Side-chain swaps in a minibinder for a Chloroflexota protein

The target is the light-independent protochlorophyllide reductase subunit B-like C-terminal domain-containing protein from Chloroflexota.

Target sequence: MGQTQEGGILKTMSWDDELWRKLKDAISPMPPFIRKKALKMIIEASEDFAQERGAEIVEEEDLVRAAREKVPDLVRQSVMDALAEQGIRTNGLM

Starting minibinder: HLSPAEQRRENLRILRILLRILSRKIRIARRNGKKKIAKEAEEKRNDFIEMAKEGEDAAAVREDLEFLVKMLIKAL

Predicted structure:
């Protein structure tokens, strides 16, 4: 019976399904330990921002803000580029 | 060609090299005034040292270190 990894990856709010898929696809090429920490950080910040605006569902704007504001400087551009490659509008357009 | 034990030893050897390179690049980043980036890289370096000491997958730690060095070089 395989051990499922727990903690830090669990979302606690509803996410737009397509947005969730794009996030996971964007992060998946990162190396294992950086990927896990980046994903946890991005999910937590996105949910915090959605809650700040009184939303029940995490939206693209929350994810983009999380990546822009909470991802460490060292890897931020790499994360932003990966999100853009998935079709996430990192400039807030549309 | 390499056994799992030989692969682990080779990966640990490469990890030591990568850590020396990373330490040098952190010093350069600090000298260039990139203090926040240097601090972030140093914190990650310390995390990877601890993970290697705890027996984490050496190949995976190596991949992460290679990525970290690459990102730091781009940021110098």
């Amino acid at each position: 019976m395989g051990q499922t990894q727990e903690g830090g990856i669990l979302k606690t709010m509803s996410w737009d399904d397509e947005l969730w898929r794009k996030l996971k696809d964007a992060i998946s090429p990162m190396p294992p330990f950086i990927r896990k920490k980046a994903l946890k950080m991005i999910i937590e910040a996105s949910e915090d921002f959605a809650q700040e605006r009184g939303a029940e569902i995490v939206e693209e704007e929350d994810l983009v803000r999380a990546a822009r504001e909470k991802v460490p400087d060292l890897v931020r551009q790499s994360v932003m580029d990966a999100l853009a490659e998935q079709g996430i509008r990192t400039n807030g357009l549309m | 060609h390499l056994s799992p034990a030989e692969q682990r030893r080779e990966n640990l050897r490469i990890l030591r090299i990568l850590l020396r390179i990373l330490s040098r690049k952190i010093r350069i980043a600090r000298r260039n005034g990139k203090k926040k980036i240097a601090k972030e890289a140093e914190e990650k370096r310390n995390d990877f040292i601890e993970m290697a000491k705890e027996g984490e997958d050496a190949a995976a730690v190596r991949e992460d270190l290679e990525f970290l060095v690459k990102m730091l070089i781009k940021a110098l």

All structures and binding outcomes described here were predicted by computation rather than measured.

1. The first step made two swaps in the binder, Glu10Arg and Lys44Ala, and predicted binding improved. Position 10, on the first helix, had no lasting contact with the target before or after. Lys44, on the second helix, had sat near the target's Lys37, so alanine may have helped by removing repulsion between positive charges, although neither swap was tried alone. Both were carried forward into the best design so far.

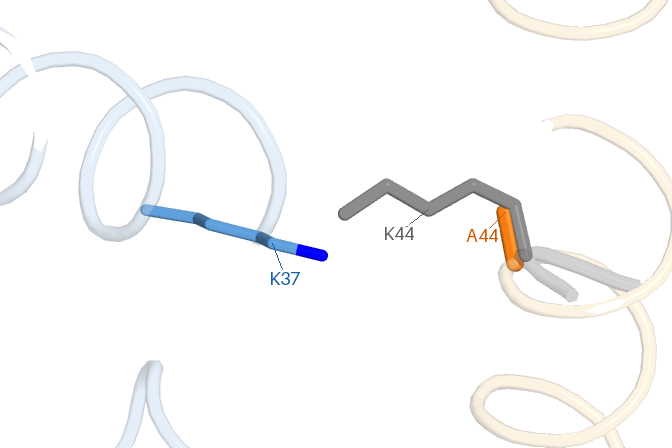
Lys44Ala beside the target's Lys37, with the old side chain gray, the new one orange and target residues blue. These views use one predicted model apiece and draw its polar contacts as dashes; the discussion ignores those that don't recur across predictions.

2. With Lys36Leu and Ala41Leu, both on the second helix, the modelled interface deteriorated sharply, and the swaps were dropped. Lys36 had formed a salt bridge with the target's Asp73, while Ala41 had only grazed the target's Leu74. The variant could not be placed reliably, so its contacts are unknown. Leucine cannot pair with a charge, and it may also have been too bulky for the space alanine occupied.

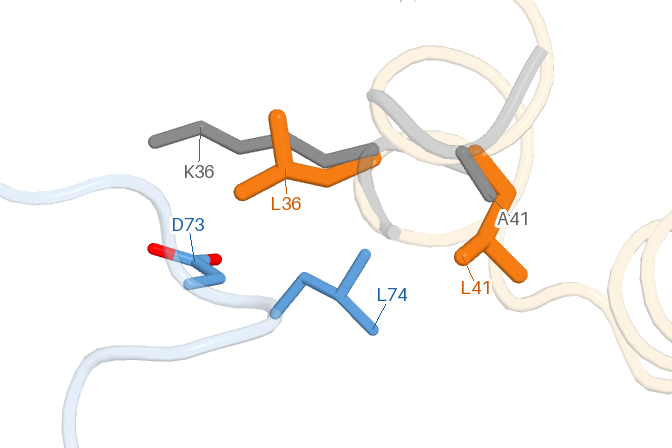
Lys36Leu and Ala41Leu, laid onto the earlier design's pose, with the target's Asp73 and Leu74.

3. Phe48Val and Leu68Ile left predicted binding essentially unchanged and were not kept. On the second helix, Phe48 had rested against the target's Phe33 and Ile34, which the smaller valine no longer reached. On the third helix, residue 68 shifted from the target's Leu74 to Ile34. That new hydrophobic contact may have offset the loss, or the phenylalanine may have mattered less than its contacts suggested.

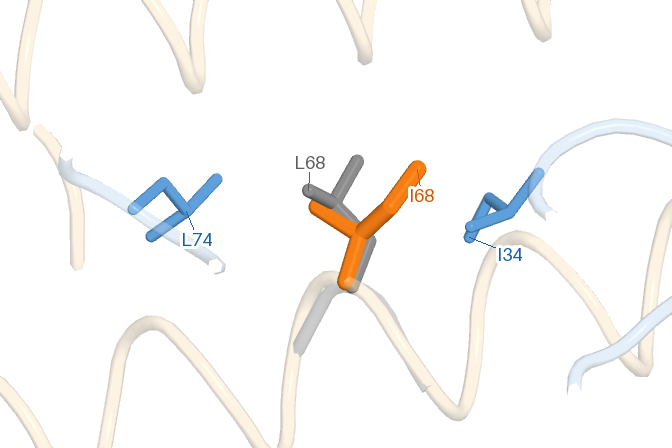
Leu68Ile with the target's Ile34 and Leu74.

4. Predicted binding fell steeply after Met51Leu and Leu72Gln, so neither was retained. Leu51, on the second helix, still met the target's Phe33, and Gln72, on the third, still met Leu74. However, the binder's Ile37 lost touch with Asp73, and its Met71 with Leu74. A polar amide is a plausible poor partner for the hydrophobic Leu74, but branching at position 51 could also have disturbed the fit.

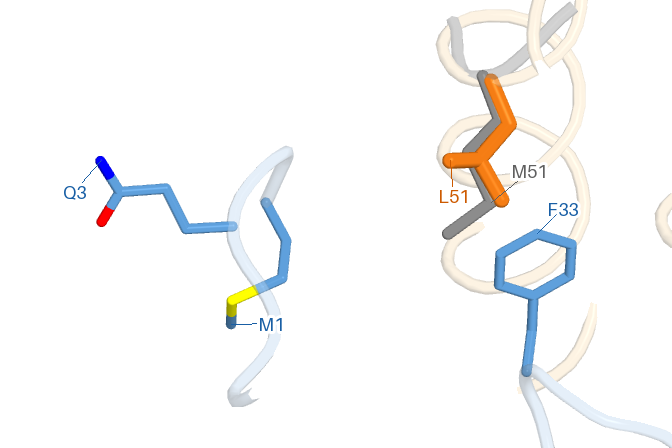
Met51Leu with the target's Met1, Gln3 and Phe33.

5. Glu63Ser and Asp64Met, neighbours on the third helix, greatly reduced predicted binding and were discarded. Glu63 had lain against the target's Pro31 and Pro32. Asp64 had touched the whole stretch from Pro31 to Ile34 and hydrogen-bonded to the backbone of Phe33 and Ile34. Backbone NH groups at the start of a helix lack partners within it, and a carboxylate caps them well. Methionine cannot do the same, which may explain why no dependable binding arrangement emerged.

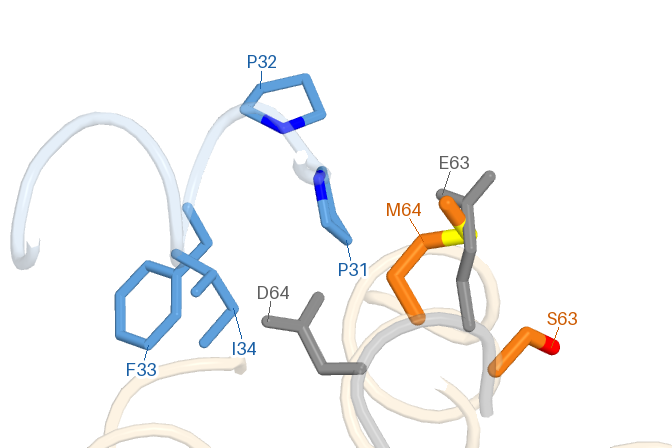
Asp64Met and Glu63Ser with the target's Pro31, Pro32, Phe33 and Ile34.

6. When Met51Asn was paired with Met71Gln, the modelled interface deteriorated, and the pair was set aside. Asn51 only brushed the target's Phe33, and the binder's Phe48 also lost that ring. On the third helix, Gln71 kept methionine's contact with the target's Leu74, gave up Val75 and gained a hydrogen bond to Ser78. The poorer covering of Phe33 may have outweighed the new bond.

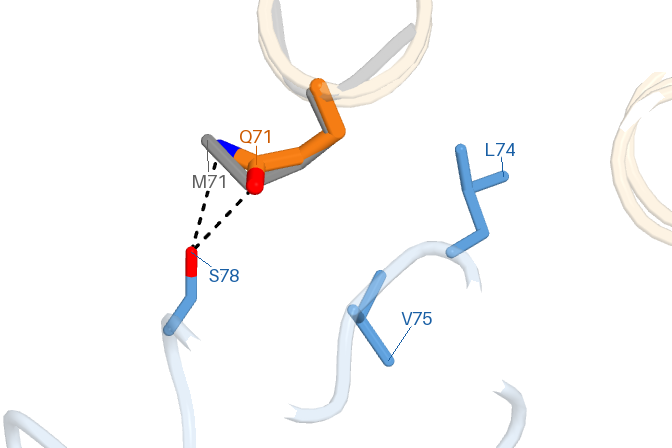
Met71Gln with the target's Leu74, Val75 and Ser78.

7. Ile37Val and Glu40Val, on the second helix, caused a large drop in predicted binding and were not adopted. The binder's Ile37 had sat against the target's Asp73 and Leu74, which the shorter valine hardly reached. Glu40 had hydrogen-bonded to the backbone of those same residues. Val40 touched Pro72 and Leu74 but could not make such bonds, and the salt bridge from the binder's Lys36 also disappeared. Together, these losses probably loosened the hold on this target loop.

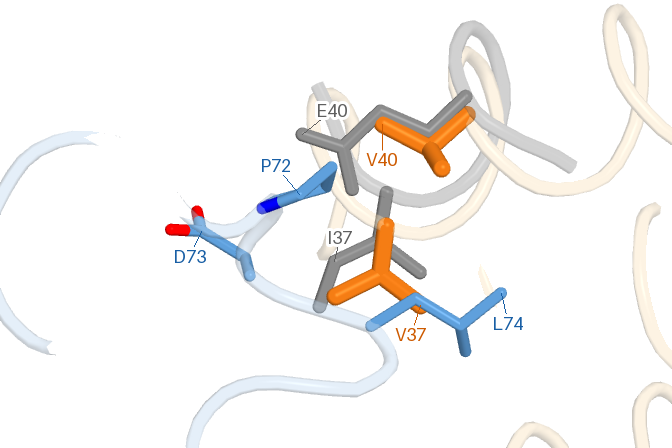
Glu40Val and Ile37Val with the target's Pro72, Asp73 and Leu74.

8. The modelled interface became much poorer with Asp47Met and Asp64Val, which were left behind. Position 47, on the second helix, had only marginal contact with the target either way. Val64 touched just the target's Ile34 and made no backbone hydrogen bonds, while the binder's Ala60 and Val61 lost Phe33. As in step 5, removing the capping carboxylate was the likelier cause.

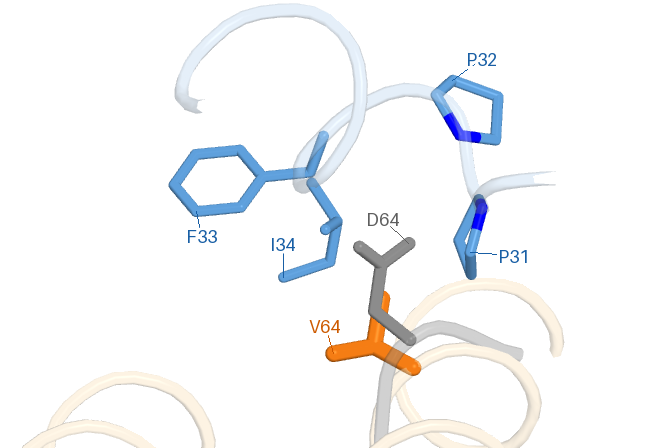
Asp64Val with the target's Pro31, Pro32, Phe33 and Ile34.

9. Val61Ile and Leu68Phe enlarged two hydrophobic residues on the third helix, and predicted binding was greatly reduced. Phe68 still reached the target's Leu74, but Ile61 scarcely met Phe33, which valine had contacted. The binder's Phe48 lost Phe33 and Ile34, and its Ile37 lost Asp73. The added bulk may have propped the surfaces apart. Neither swap was kept.

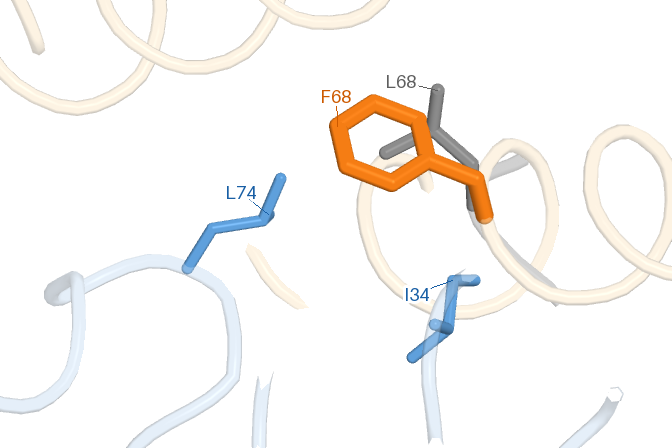
Leu68Phe with the target's Ile34 and Leu74.

10. After Glu40Asp and Asp64Tyr, the modelled interface deteriorated badly, and the best design so far stood. Asp40 preserved the hydrogen bonds to the backbone of the target's Asp73 and Leu74. Tyr64 leaned on the target's Phe33 and Ile34 but gave up the bonds to their backbone and the contacts with Pro31 and Pro32. This contrast pointed to position 64, though a cost from shortening residue 40 could not be excluded.

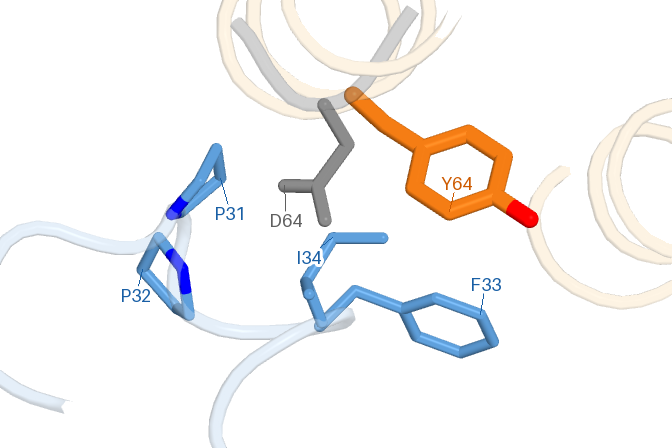
Asp64Tyr with the target's Pro31, Pro32, Phe33 and Ile34.

11. Glu40Trp with Met51Phe lowered predicted binding drastically, and both were abandoned. The complex was too uncertain for new contacts to be read. Tryptophan could not accept hydrogen bonds from the target's Asp73 and Leu74 backbone as glutamate had, and its rings may have crowded that loop. Whether Phe51 suited the target's Phe33 remained open.

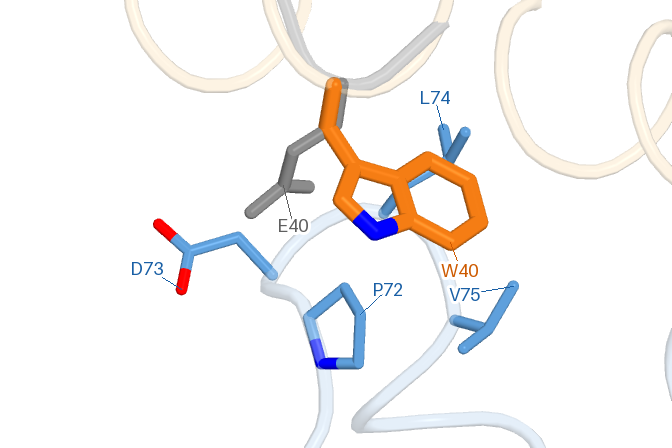
Glu40Trp, laid onto the earlier design's pose, with the target's Pro72, Asp73, Leu74 and Val75.

12. Lys36Arg and Glu40Lys also brought a steep fall in predicted binding and were not kept. Lysine at position 40 might have looked attractive, since Glu40 had sat near the target's negatively charged Asp73, yet the variant found no convincing position on the target. Arginine retained the charge at position 36, whereas lysine could not accept backbone hydrogen bonds at 40. Those bonds probably mattered more than relieving the repulsion.

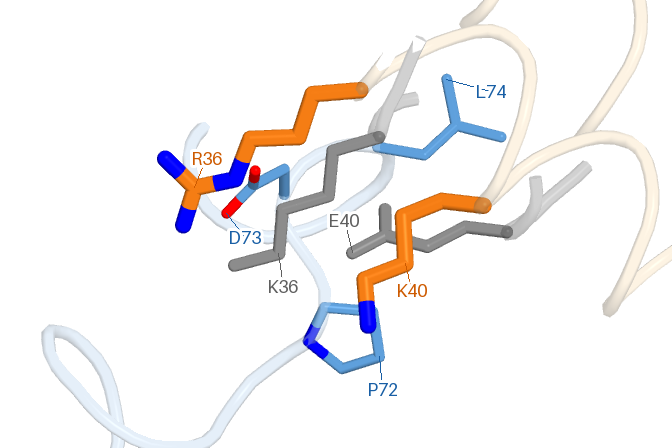
Glu40Lys and Lys36Arg with the target's Pro72, Asp73 and Leu74.

13. Combining Lys36Leu with Leu72Phe made the modelled interface far worse, and the combination was dropped. Leu36 made only glancing contact with the target's Asp73, with no salt bridge. Phe72 still touched the target's Leu74, but the binder's Met71 lost that residue and picked up Ser78. Either leaving Asp73 without a polar partner or crowding Leu74 could have been responsible.

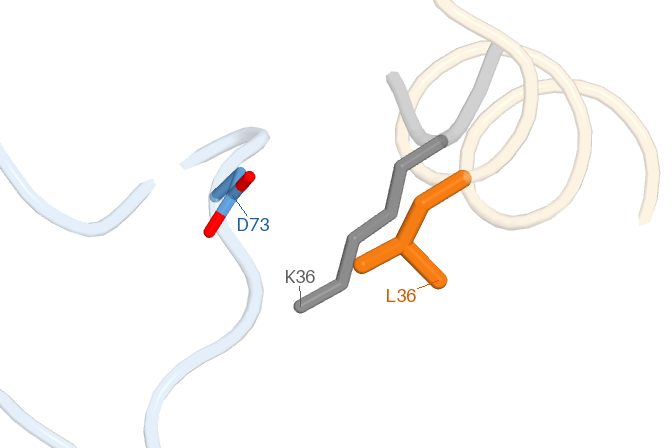
Lys36Leu with the target's Asp73.

14. Predicted binding was heavily reduced by Phe67Trp and Leu68Lys on the third helix, so they went no further. Trp67 kept phenylalanine's contacts with the target's Pro31 and Ile34 and added Val75. Lys68 left Leu74 for Ile34 and Val75, bringing a charge among hydrophobic side chains, which was probably costly. The binder's Phe48 also lost Phe33 and Ile34, suggesting that the new residues had unsettled their surroundings.

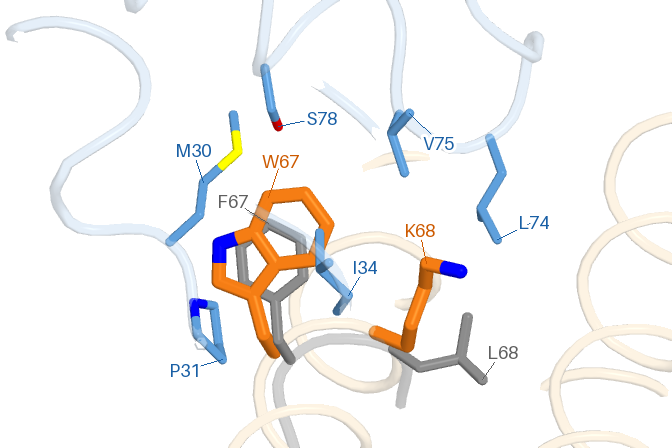
Phe67Trp and Leu68Lys with the target's Met30, Pro31, Ile34, Leu74, Val75 and Ser78.

15. At the same positions, Phe67Asp and Leu68Asn made the modelled interface deteriorate severely and were rejected. No trustworthy placement was obtained. The original residues had covered the target's Pro31, Ile34 and Leu74, and short polar side chains, which favor water, were presumably poor substitutes against this greasy surface.

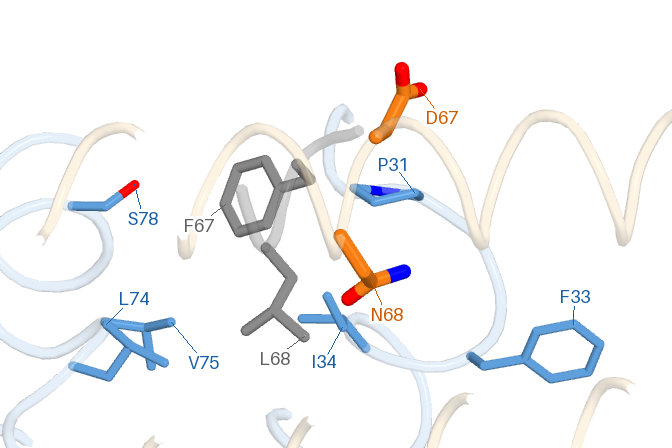
Leu68Asn and Phe67Asp, laid onto the earlier design's pose, with the target's Pro31, Phe33, Ile34, Leu74, Val75 and Ser78.

16. Asp64Met returned alongside Met71Tyr, and predicted binding was much reduced, leaving the best design so far in place. The variant's position on the target was again unresolved. Tyrosine may have fitted poorly where Met71 had met the target's Leu74 and Val75, but the feature shared with step 5 was the loss of the carboxylate that bonded to the Phe33 and Ile34 backbone.

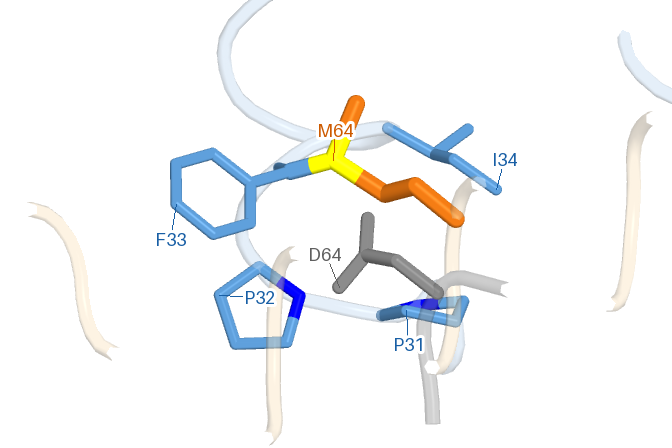
Asp64Met with the target's Pro31, Pro32, Phe33 and Ile34.

17. With Asp47Asn and Asp64Trp, the modelled interface suffered greatly, and neither swap was retained. There was no reliable complex to inspect. The first swap was modest in shape, at a residue that had only skimmed the target's Lys37. The second replaced a small hydrogen-bond acceptor with a bulky ring system at the start of the target's helix, making it the stronger suspect.

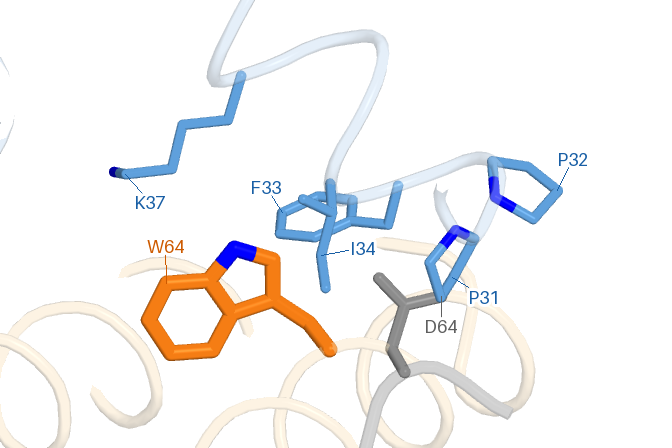
Asp64Trp with the target's Pro31, Pro32, Phe33, Ile34 and Lys37.

18. Lys36Asn and Asp47Ile made no appreciable difference to predicted binding and were not carried forward. Asn36 replaced the salt bridge to the target's Asp73 with a hydrogen bond, while Ile47, like the aspartate, hardly engaged the target's Lys37. Set beside the leucine variants of steps 2 and 13, this suggested that a polar partner for Asp73 could suffice without a positive charge.

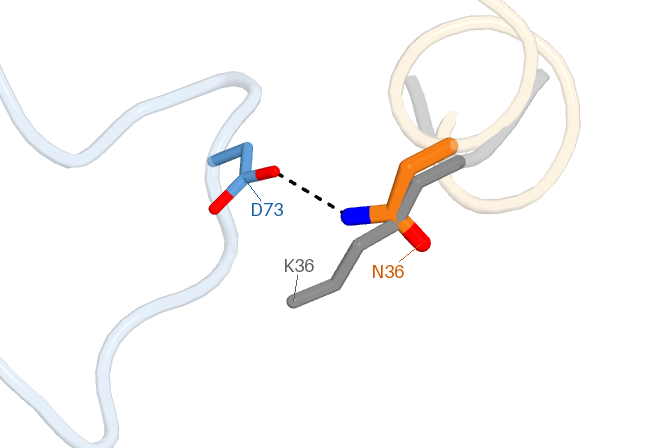
Lys36Asn with the target's Asp73.

19. Asp64Glu and Met71Glu improved predicted binding, and both were kept. Glu64 preserved the hydrogen bonds to the backbone of the target's Phe33 and Ile34 and still lay against Pro31 and Phe33. Glu71 gave up the target's Leu74, held Val75 and hydrogen-bonded to Ser78. The binder's Phe67 gained contact with Met30, although Ala60 and Val61 lost Phe33 and Leu68 lost Leu74. Adding a polar anchor while retaining the helix cap may explain the gain. Still, Gln71 had also bonded to Ser78 in step 6, where predicted binding fell, and neither glutamate can be credited alone.

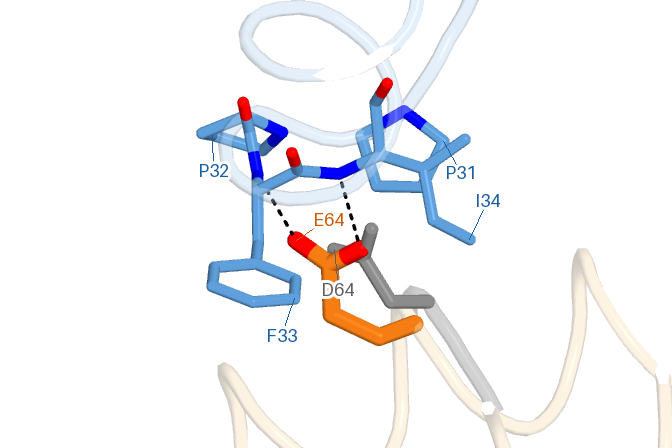
Asp64Glu with the target's Pro31, Pro32, Phe33 and Ile34.

The best design overall came from step 19 and carried Glu10Arg, Lys44Ala, Asp64Glu and Met71Glu. Its predicted binding was greatly improved over the start, and its interface was modelled with confidence.

Final sequence: HLSPAEQRRRNLRILRILLRILSRKIRIARRNGKKKIAKEAEEARNDFIEMAKEGEDAAAVREELEFLVKELIKAL

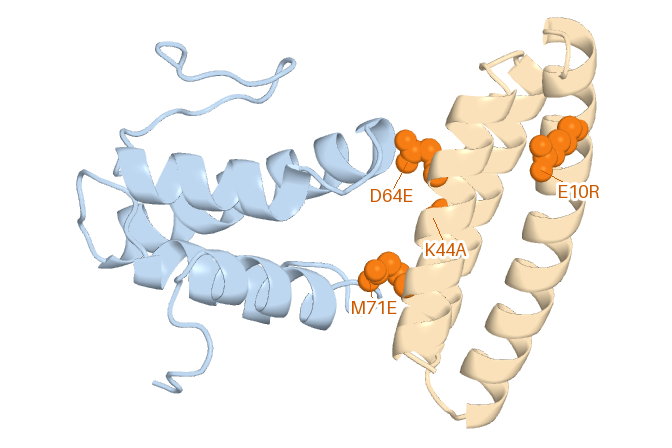
The whole final complex, with the target pale blue, the binder pale orange and the side chains that differ from the start as orange spheres.

The predictions favor a binder that grips two stretches of target backbone with carboxylates. Binder position 64 wants glutamate or aspartate to cap the helix at the target's Phe33 and Ile34. Position 40 favors glutamate, bonded to the backbone of Asp73 and Leu74, despite the nearby negative charge. Every variant that removed either carboxylate had much lower predicted binding, though always with a second swap present.

Around these anchors, the predictions favor hydrophobic residues of the right size: the binder's Ile37 and Leu72 against the target's Leu74, Met51 against Phe33, and Phe67 against Met30, Pro31 and Ile34. Phe48 also covers Phe33 and Ile34, though valine was tolerated there alongside isoleucine at 68. At the edges, the favored choices are lysine or asparagine at 36 for the target's Asp73, glutamate at 71 for Ser78, and alanine over lysine at 44 near Lys37. Asp47 formed a salt bridge with Lys37 in the final model but appeared replaceable.

The predictions argue against hydrophobic or positive residues at 40 and 64, leucine at 36, and polar residues at 51, 67, 68 and 72. Extra bulk at 61, 67, 68 or 72 also accompanied reduced predicted binding, even where the larger side chain still touched the target.